# Tuning a nanobody against a bacterial putative oxidoreductase

The starting design is a nanobody that lays CDR2 along a helix of its target, a bacterial putative oxidoreductase, while CDR3 hydrogen-bonds to the adjacent strand and reaches a second helix.

Target sequence: MSQPLSFVVLGATGGIGSELCRRLAAKGARLTIGGRNESKLAELAAELRAHAYVVDATQGDQVDRLFDEAIRVNGVIHGVAHCVGSLLLKPAHLTSDAEWSATLETNLTSAFFTVRAAARTMMRLGDL

Starting nanobody: EVQLVESGGGLVQAGGSLRLSCVASGIIIGDHMMAWYRQPPGNERDWVATILRSAIVYADSVKGRFTVSRDNAKNTLYLQMNSLEPEDTATYYCWDNYNDIWGQGTLVTVSS

A model of the two together, with the target as the first chain:
């Protein structure tokens, strides 16, 4: 009848991301999923018949390409879920500069890249 | 025109082997996510195996018997099927997830 809703999900192979993907697919959504773990991504995409792309969300160009691919395949994006994150469970005095930087990249910078790509893409679709 | 064409199906005795090919034209399959599915007579289409870049995952029913490979020089995805059983009887389909296209299928019949 009407076209199904189209979602982009980053961090799709994590616990929250994969459960979200399953729930959206059960509602008939078209999914474009991104993640770093190739094997888990392949399994999830096969289960849900989702379009899957290997993406390191801390790399802005890879996030941008994921959104470009979602538009190429689906023509539209109705929603975006950023399910990327990690915990650094370490006392502050034992945390290296590198560990802190990686935590910020994974939890903060990746979210900005997703928001930026979503804003650019979905605002342009609104003009169409 | 973008096409996937499966071949290599046929009649084989139980315990035998077949190699299916999926030749792509109009696209370069590269490291696309691609998959093999099969549809047994009178049943729904079942997932068989998926390749994403170098990662390959198999359905439990075919692990250890089926092997997926990809030859980019020939723009071809393969399914090597060994130790075939009658329940492997199905039409086998190739899917390019990246472009969301399917082949026409090739029939495999395994007799006892």
């Amino acid at each position: 009848m009407s076209q199904p809703l189209s979602f982009v999900v980053l961090g799709a192979t994590g616990g929250i991301g994969s459960e979200l993907c399953r729930r959206l697919a059960a509602k008939g959504a078209r999914l474009t999923i991104g993640g770093r773990n190739e094997s888990k991504l392949a399994e999830l995409a096969a289960e849900l018949r989702a379009h899957a792309y290997v993406v390191d969300a801390t790399q802005g160009d890879q996030v941008d390409r994921l959104f470009d691919e979602a538009i190429r395949v689906n023509g539209v994006i109705h929603g975006v879920a950023h399910c990327v994150g990690s915990l650094l469970l370490k006392p502050a005095h034992l945390t290296s500069d590198a560990e802190w930087s990686a935590t910020l990249e994974t939890n903060l910078t990746s979210a900005f890249f997703t928001v930026r790509a979503a804003a650019r893409t979905m605002m342009r679709l609104g003009d169409l | 025109e973008v096409q996937l064409v499966e071949s290599g199906g046929g009649l084989v005795q139980a315990g035998g082997s077949l190699r299916l090919s999926c030749v792509a034209s109009g696209i370069i399959i590269g490291d696309h996510m691609m998959a093999w599915y099969r549809q047994p007579p009178g049943n729904e289409r079942d997932w068989v195996a998926t390749i994403l870049r170098s990662a390959i995952v198999y359905a439990d029913s075919v692990k250890g018997r089926f092997t997926v490979s990809r030859d980019n020089a020939k723009n071809t995805l393969y399914l090597q099927m060994n130790s075939l059983e009658p329940e492997d009887t199905a039409t086998y389909y190739c899917w390019d997830n990246y472009n969301d296209i399917w082949g026409q299928g090739t029939l495999v019949t395994v007799s006892s």

All structures and binding effects here are computed; none is measured in a laboratory. Numbering runs sequentially along each chain, without an antibody scheme. Each round mutates the baseline, the best nanobody so far, which changes only when a mutation is kept.

## Round 1: R53→E

Binder R53, in CDR2, rests against target E38 and V54. What does reversing its charge do?

Prediction: Computed binding goes down. No reliable pose emerges, so repulsion from target E38 is only a possible explanation.

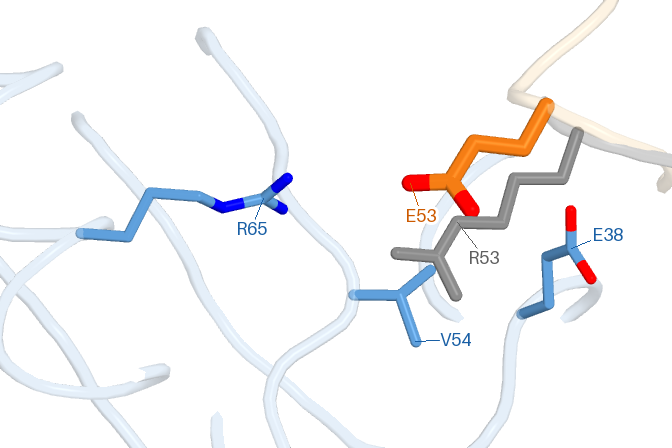
R53→E beside target E38, V54 and R65, with the old side chain gray, the new one orange and target residues blue. Here and below, any dashes link polar atoms that lie close in one sampled model; the discussion ignores those that don't recur across predictions.

## Round 2: N97→D

In CDR3, binder N97 hydrogen-bonds to target H51 and the backbone of A50 and A52. How does aspartate compare?

Prediction: It outperforms in silico and is kept. D97 bonds to target H51 and A52 but not A50. Binder M33 gains contact with target A52, while binder N99 loses its bond to target R72. These trades do not clearly explain the gain.

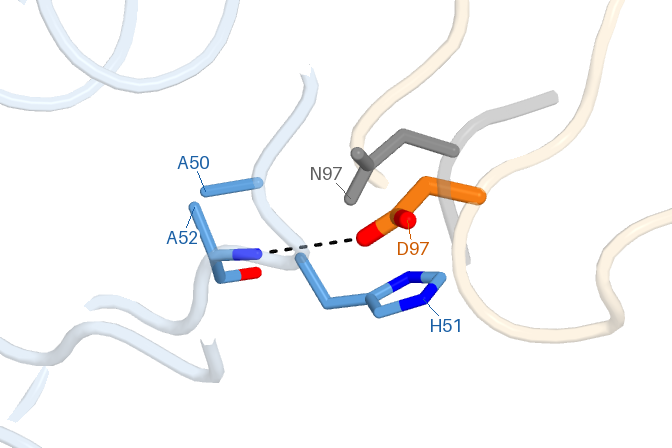
N97→D with target A50, H51 and A52.

## Round 3: D100→Q

Binder D100, in CDR3, has no steady contact in this baseline. What happens with glutamine?

Prediction: The predicted effect is positive, and Q100 is kept. It touches target V73, and binder R53 gains a salt bridge to target E38. A longer, neutral side chain probably suits the nonpolar valine better.

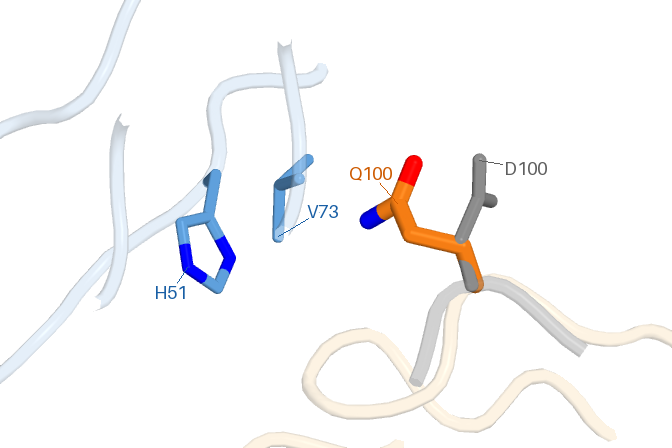
D100→Q with target H51 and V73.

## Round 4: L52→F

Binder L52, in CDR2, sits on a hydrophobic patch of target L41, A42 and V54. What does an aromatic ring do there?

Prediction: Computed binding goes down sharply. F52 retains those contacts and adds target A52, so the contacts alone do not explain the loss. The ring may be too bulky.

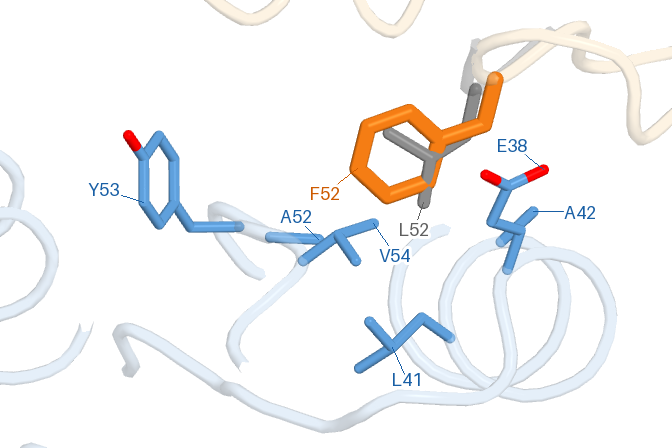
L52→F with target L41, A42, A52 and V54.

## Round 5: S54→N

Binder S54, in CDR2, hydrogen-bonds to target E38. How does the larger asparagine fare?

Prediction: Computed binding is about the same. N54 only grazes E38, and binder R53 loses its salt bridge, suggesting that neither polar link contributes much.

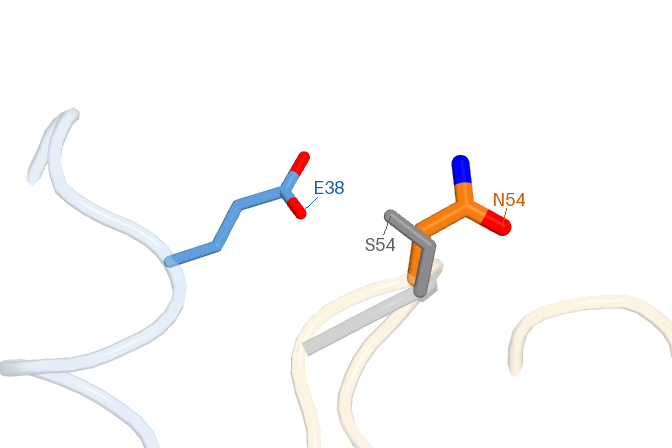
S54→N beside target E38.

## Round 6: D97→Y

Binder D97 bonds to target H51 and the A52 backbone. What follows from substituting tyrosine?

Prediction: The predicted effect is strongly negative. Y97 lies against H51 without either hydrogen bond, and binder M33 trades target A45 for H51. The ring probably cannot place a polar group where the strand needs one.

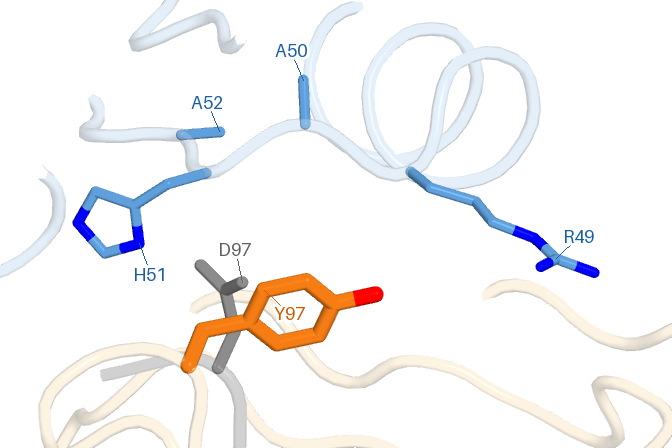
D97→Y with target R49, A50, H51 and A52.

## Round 7: R53→F

Binder R53 touches target V54 and forms a salt bridge with E38. What does phenylalanine change?

Prediction: It underperforms in silico. F53 touches only E38, giving up both the bridge and V54. A rigid ring may follow this surface less well than a flexible chain.

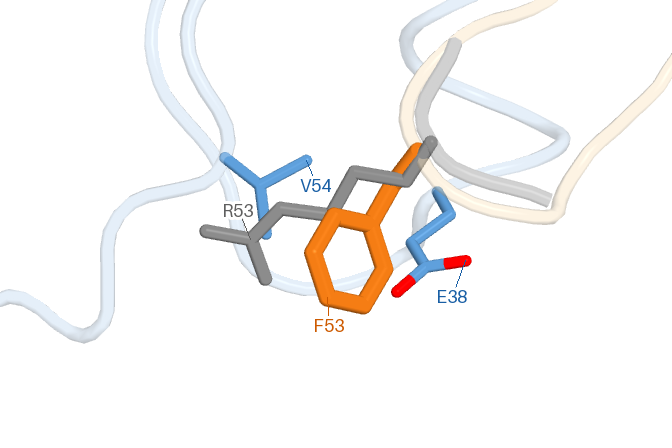
R53→F with target E38 and V54.

## Round 8: A55→P

Binder A55, in the CDR2 turn, meets target E38 and S39. What if it becomes proline?

Prediction: Computed binding goes down steeply, and the complex has no dependable pose. Proline restricts the backbone and removes its amide hydrogen, which may distort the turn.

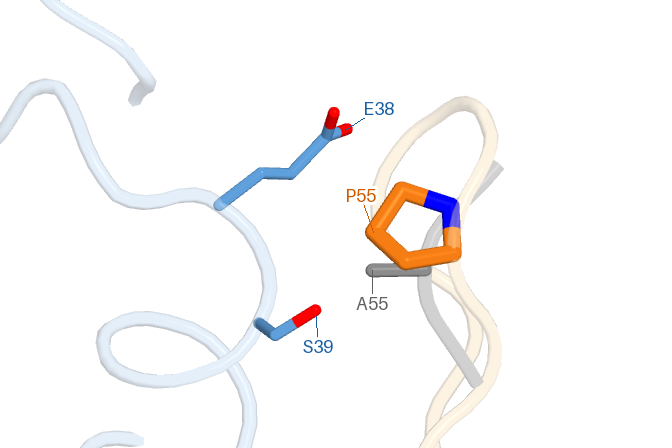
A55→P with target E38 and S39.

## Round 9: D97→G

Binder D97 lies against target H51, bonding to it and to A52. What happens without a side chain?

Prediction: The predicted binding is much weaker. G97 makes only a backbone hydrogen bond to H51. Lost side-chain contacts and a looser loop are plausible causes.

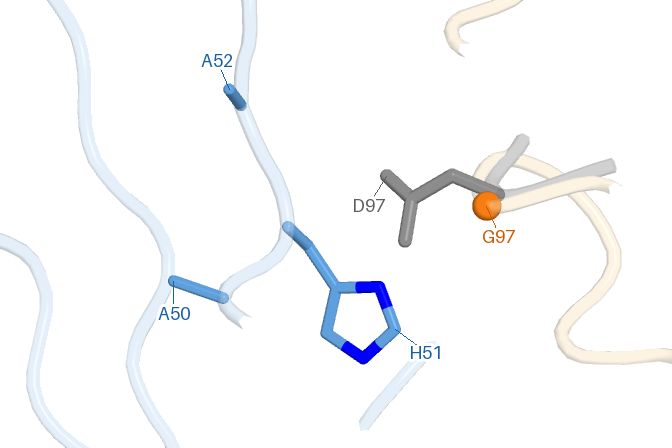
D97→G with target A50, H51 and A52.

## Round 10: L52→I

Binder L52 covers target L41, A42 and V54. How does its isomer compare?

Prediction: Isoleucine underperforms in silico. It exchanges target L41 for E38, and binder S54 loses its bond to E38. Branching nearer the backbone may fit this baseline less well.

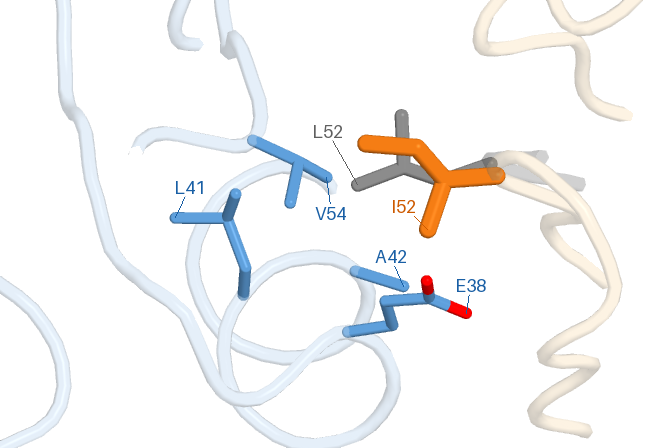
L52→I with target E38, L41, A42 and V54.

## Round 11: R53→L

Binder R53 pairs with target E38 and leans on V54. What does uncharged leucine do?

Prediction: Computed binding holds roughly steady. L53 touches both residues without a salt bridge. Since phenylalanine loses V54 and fares worse, nonpolar contact there may matter more than positive charge.

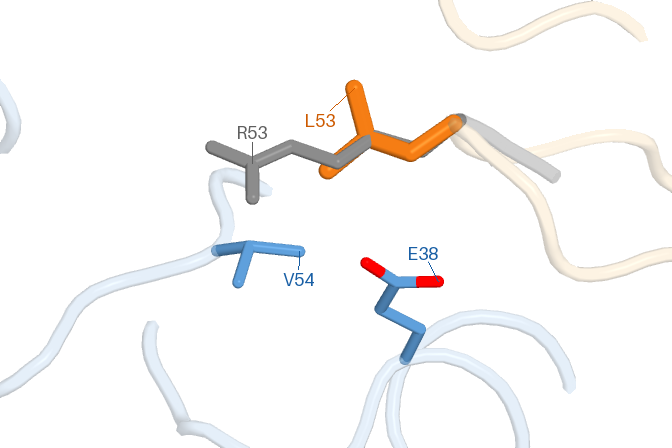
R53→L with target E38 and V54.

## Round 12: T50→P

Binder T50, at the start of CDR2, only skims target A42 and A46. What is proline's effect here?

Prediction: Computed binding goes up greatly, and P50 is kept. Its ring settles against both alanines. Binder M33 and Y37 gain contact with target A46, with Y37 also bonding to its backbone. Binder M33, S54 and V57 lose links to target A52, E38 and A42, respectively. The compact nonpolar ring probably seats the nanobody better on the helix's alanine-rich face.

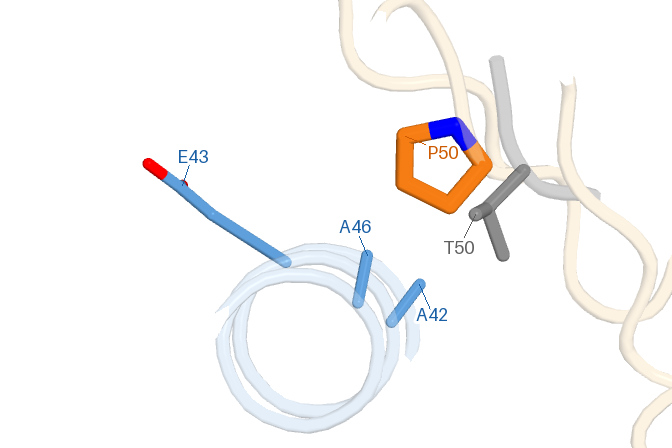
T50→P with target A42, E43 and A46.

## Round 13: L52→I

With P50 in place, binder L52 touches target E38, L41, A42 and V54. How does isoleucine fare in this setting?

Prediction: The predicted effect is about neutral. I52 loses E38 but holds the whole hydrophobic patch. Retaining target L41 may explain the difference from round 10.

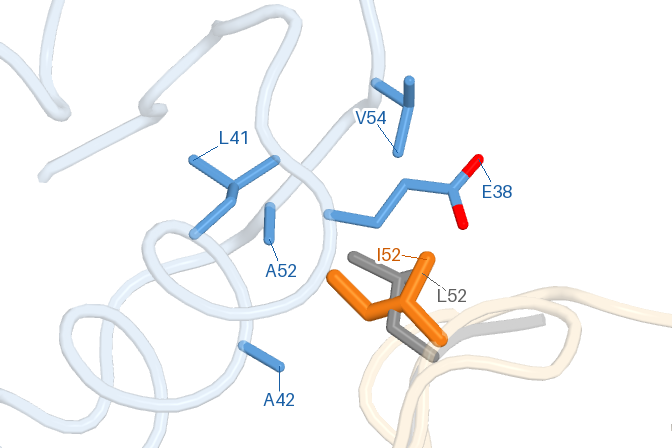
L52→I with target E38, L41, A42, A52 and V54.

## Round 14: S54→R

Binder S54 now just brushes target E38. What does a positive charge do?

Prediction: Computed binding hardly moves. R54 also makes only marginal contact with E38, so the opposite charges apparently do not pair.

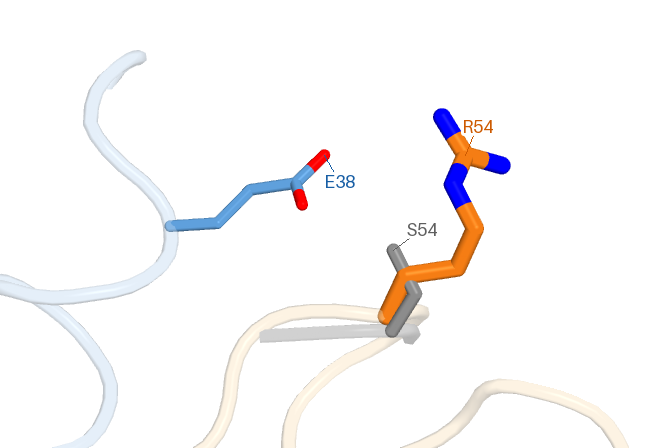
S54→R beside target E38.

## Round 15: Y98→R

Binder Y98, in CDR3, rests on target R72 and bonds to it through its own backbone. What if it too is arginine?

Prediction: The predicted binding is similar. R98 brings like charges together but preserves the backbone bond, which may be the more important interaction.

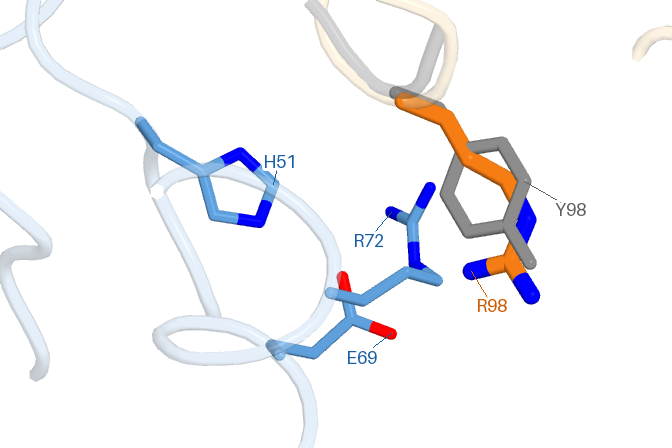
Y98→R with target H51, E69 and R72.

## Round 16: A55→N

Binder A55 touches target E38 and S39. How does a polar amide compare?

Prediction: It roughly matches the baseline in silico. N55 hydrogen-bonds to both residues, but those bonds may merely replace ones made with water.

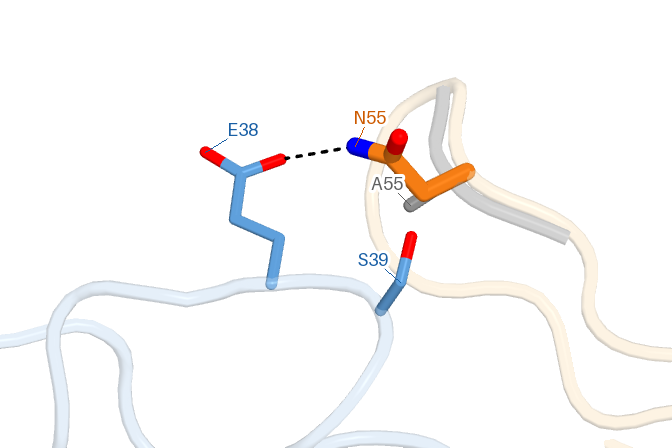
A55→N with target E38 and S39.

## Round 17: L52→D

Binder L52 nestles among target E38, L41, A42 and V54. What happens with a short acidic residue?

Prediction: The predicted binding is far weaker. D52 loses L41 and scarcely reaches the others, while binder M33 loses target A46. A carboxylate probably suits neither the hydrophobic patch nor the neighboring glutamate.

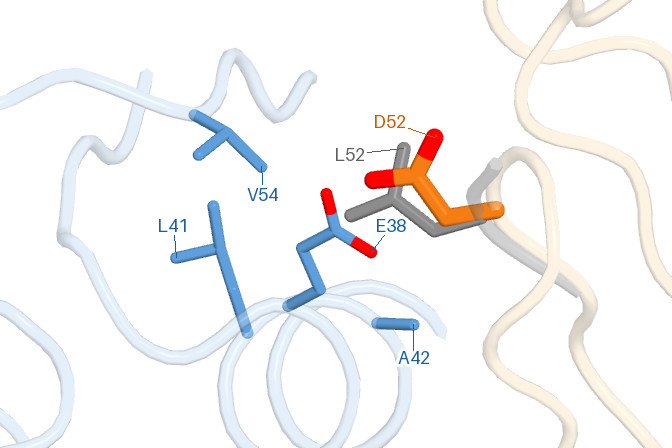
L52→D with target E38, L41, A42 and V54.

## Round 18: D97→N

Binder D97 still bonds to target H51 and A52. What does restoring asparagine do?

Prediction: Computed binding stays about level. N97 bonds to target A50, H51 and A52. Binder Y37 and W95 gain contact with target R49, and the like-charged binder R45 is no longer close to it. Aspartate's earlier advantage seems to depend on the surrounding design.

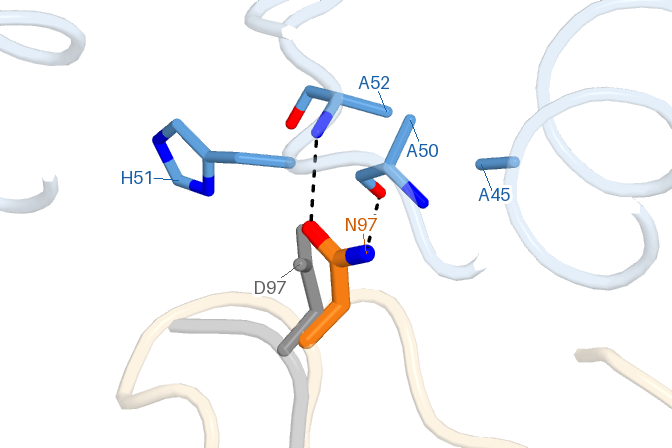
D97→N with target A45, A50, H51 and A52.

## Round 19: Y98→P

Binder Y98 lies against target R72 and makes a backbone bond to it. What does proline change?

Prediction: The predicted effect is negligible. P98 retains only the backbone bond, suggesting, as arginine does, that the aromatic ring is dispensable.

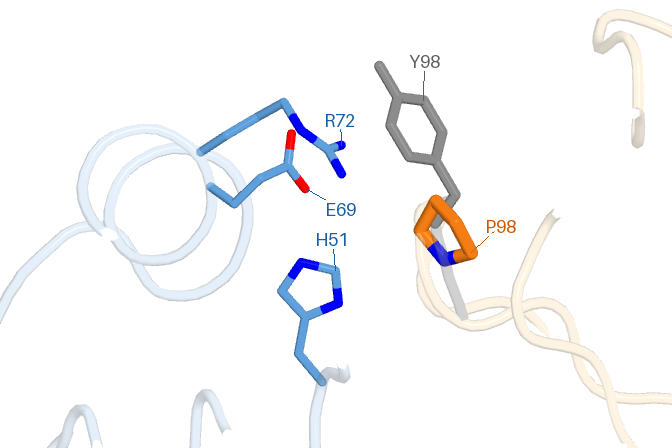
Y98→P with target H51, E69 and R72.

## The final design: T50→P + N97→D + D100→Q

The best design is the baseline set in round 12. Its predicted binding is far stronger than the starting nanobody's, and its interface is modelled with confidence.

Final nanobody: EVQLVESGGGLVQAGGSLRLSCVASGIIIGDHMMAWYRQPPGNERDWVAPILRSAIVYADSVKGRFTVSRDNAKNTLYLQMNSLEPEDTATYYCWDDYNQIWGQGTLVTVSS

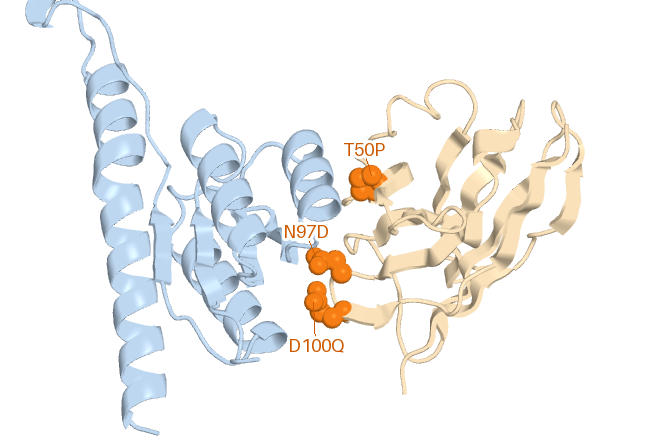
The final complex, with the target pale blue, the binder pale orange and the mutated side chains as orange spheres.

## What does this target want from a binder?

The predictions favor close nonpolar contact with target L41, A42, A46 and V54. Binder position 50 gains most, from proline, with binder M33, Y37 and W47 lining the same helix. Position 52 prefers a medium aliphatic residue: leucine, or isoleucine once P50 is present. At 53, arginine and leucine both reach target V54 and perform alike.

Along the target strand at H51 and A52, the predictions favor a short hydrogen-bonding side chain at binder 97: aspartate or, in the final context, asparagine. At binder 100, they prefer glutamine, which reaches target V73, to aspartate. Binder 54 and 98 tolerate the substitutions tried, and extra hydrogen bonds from 55 bring no computed gain.

The binder residues to avoid, on these predictions, are phenylalanine or aspartate at 52, glutamate or phenylalanine at 53, tyrosine or glycine at 97, and proline at 55.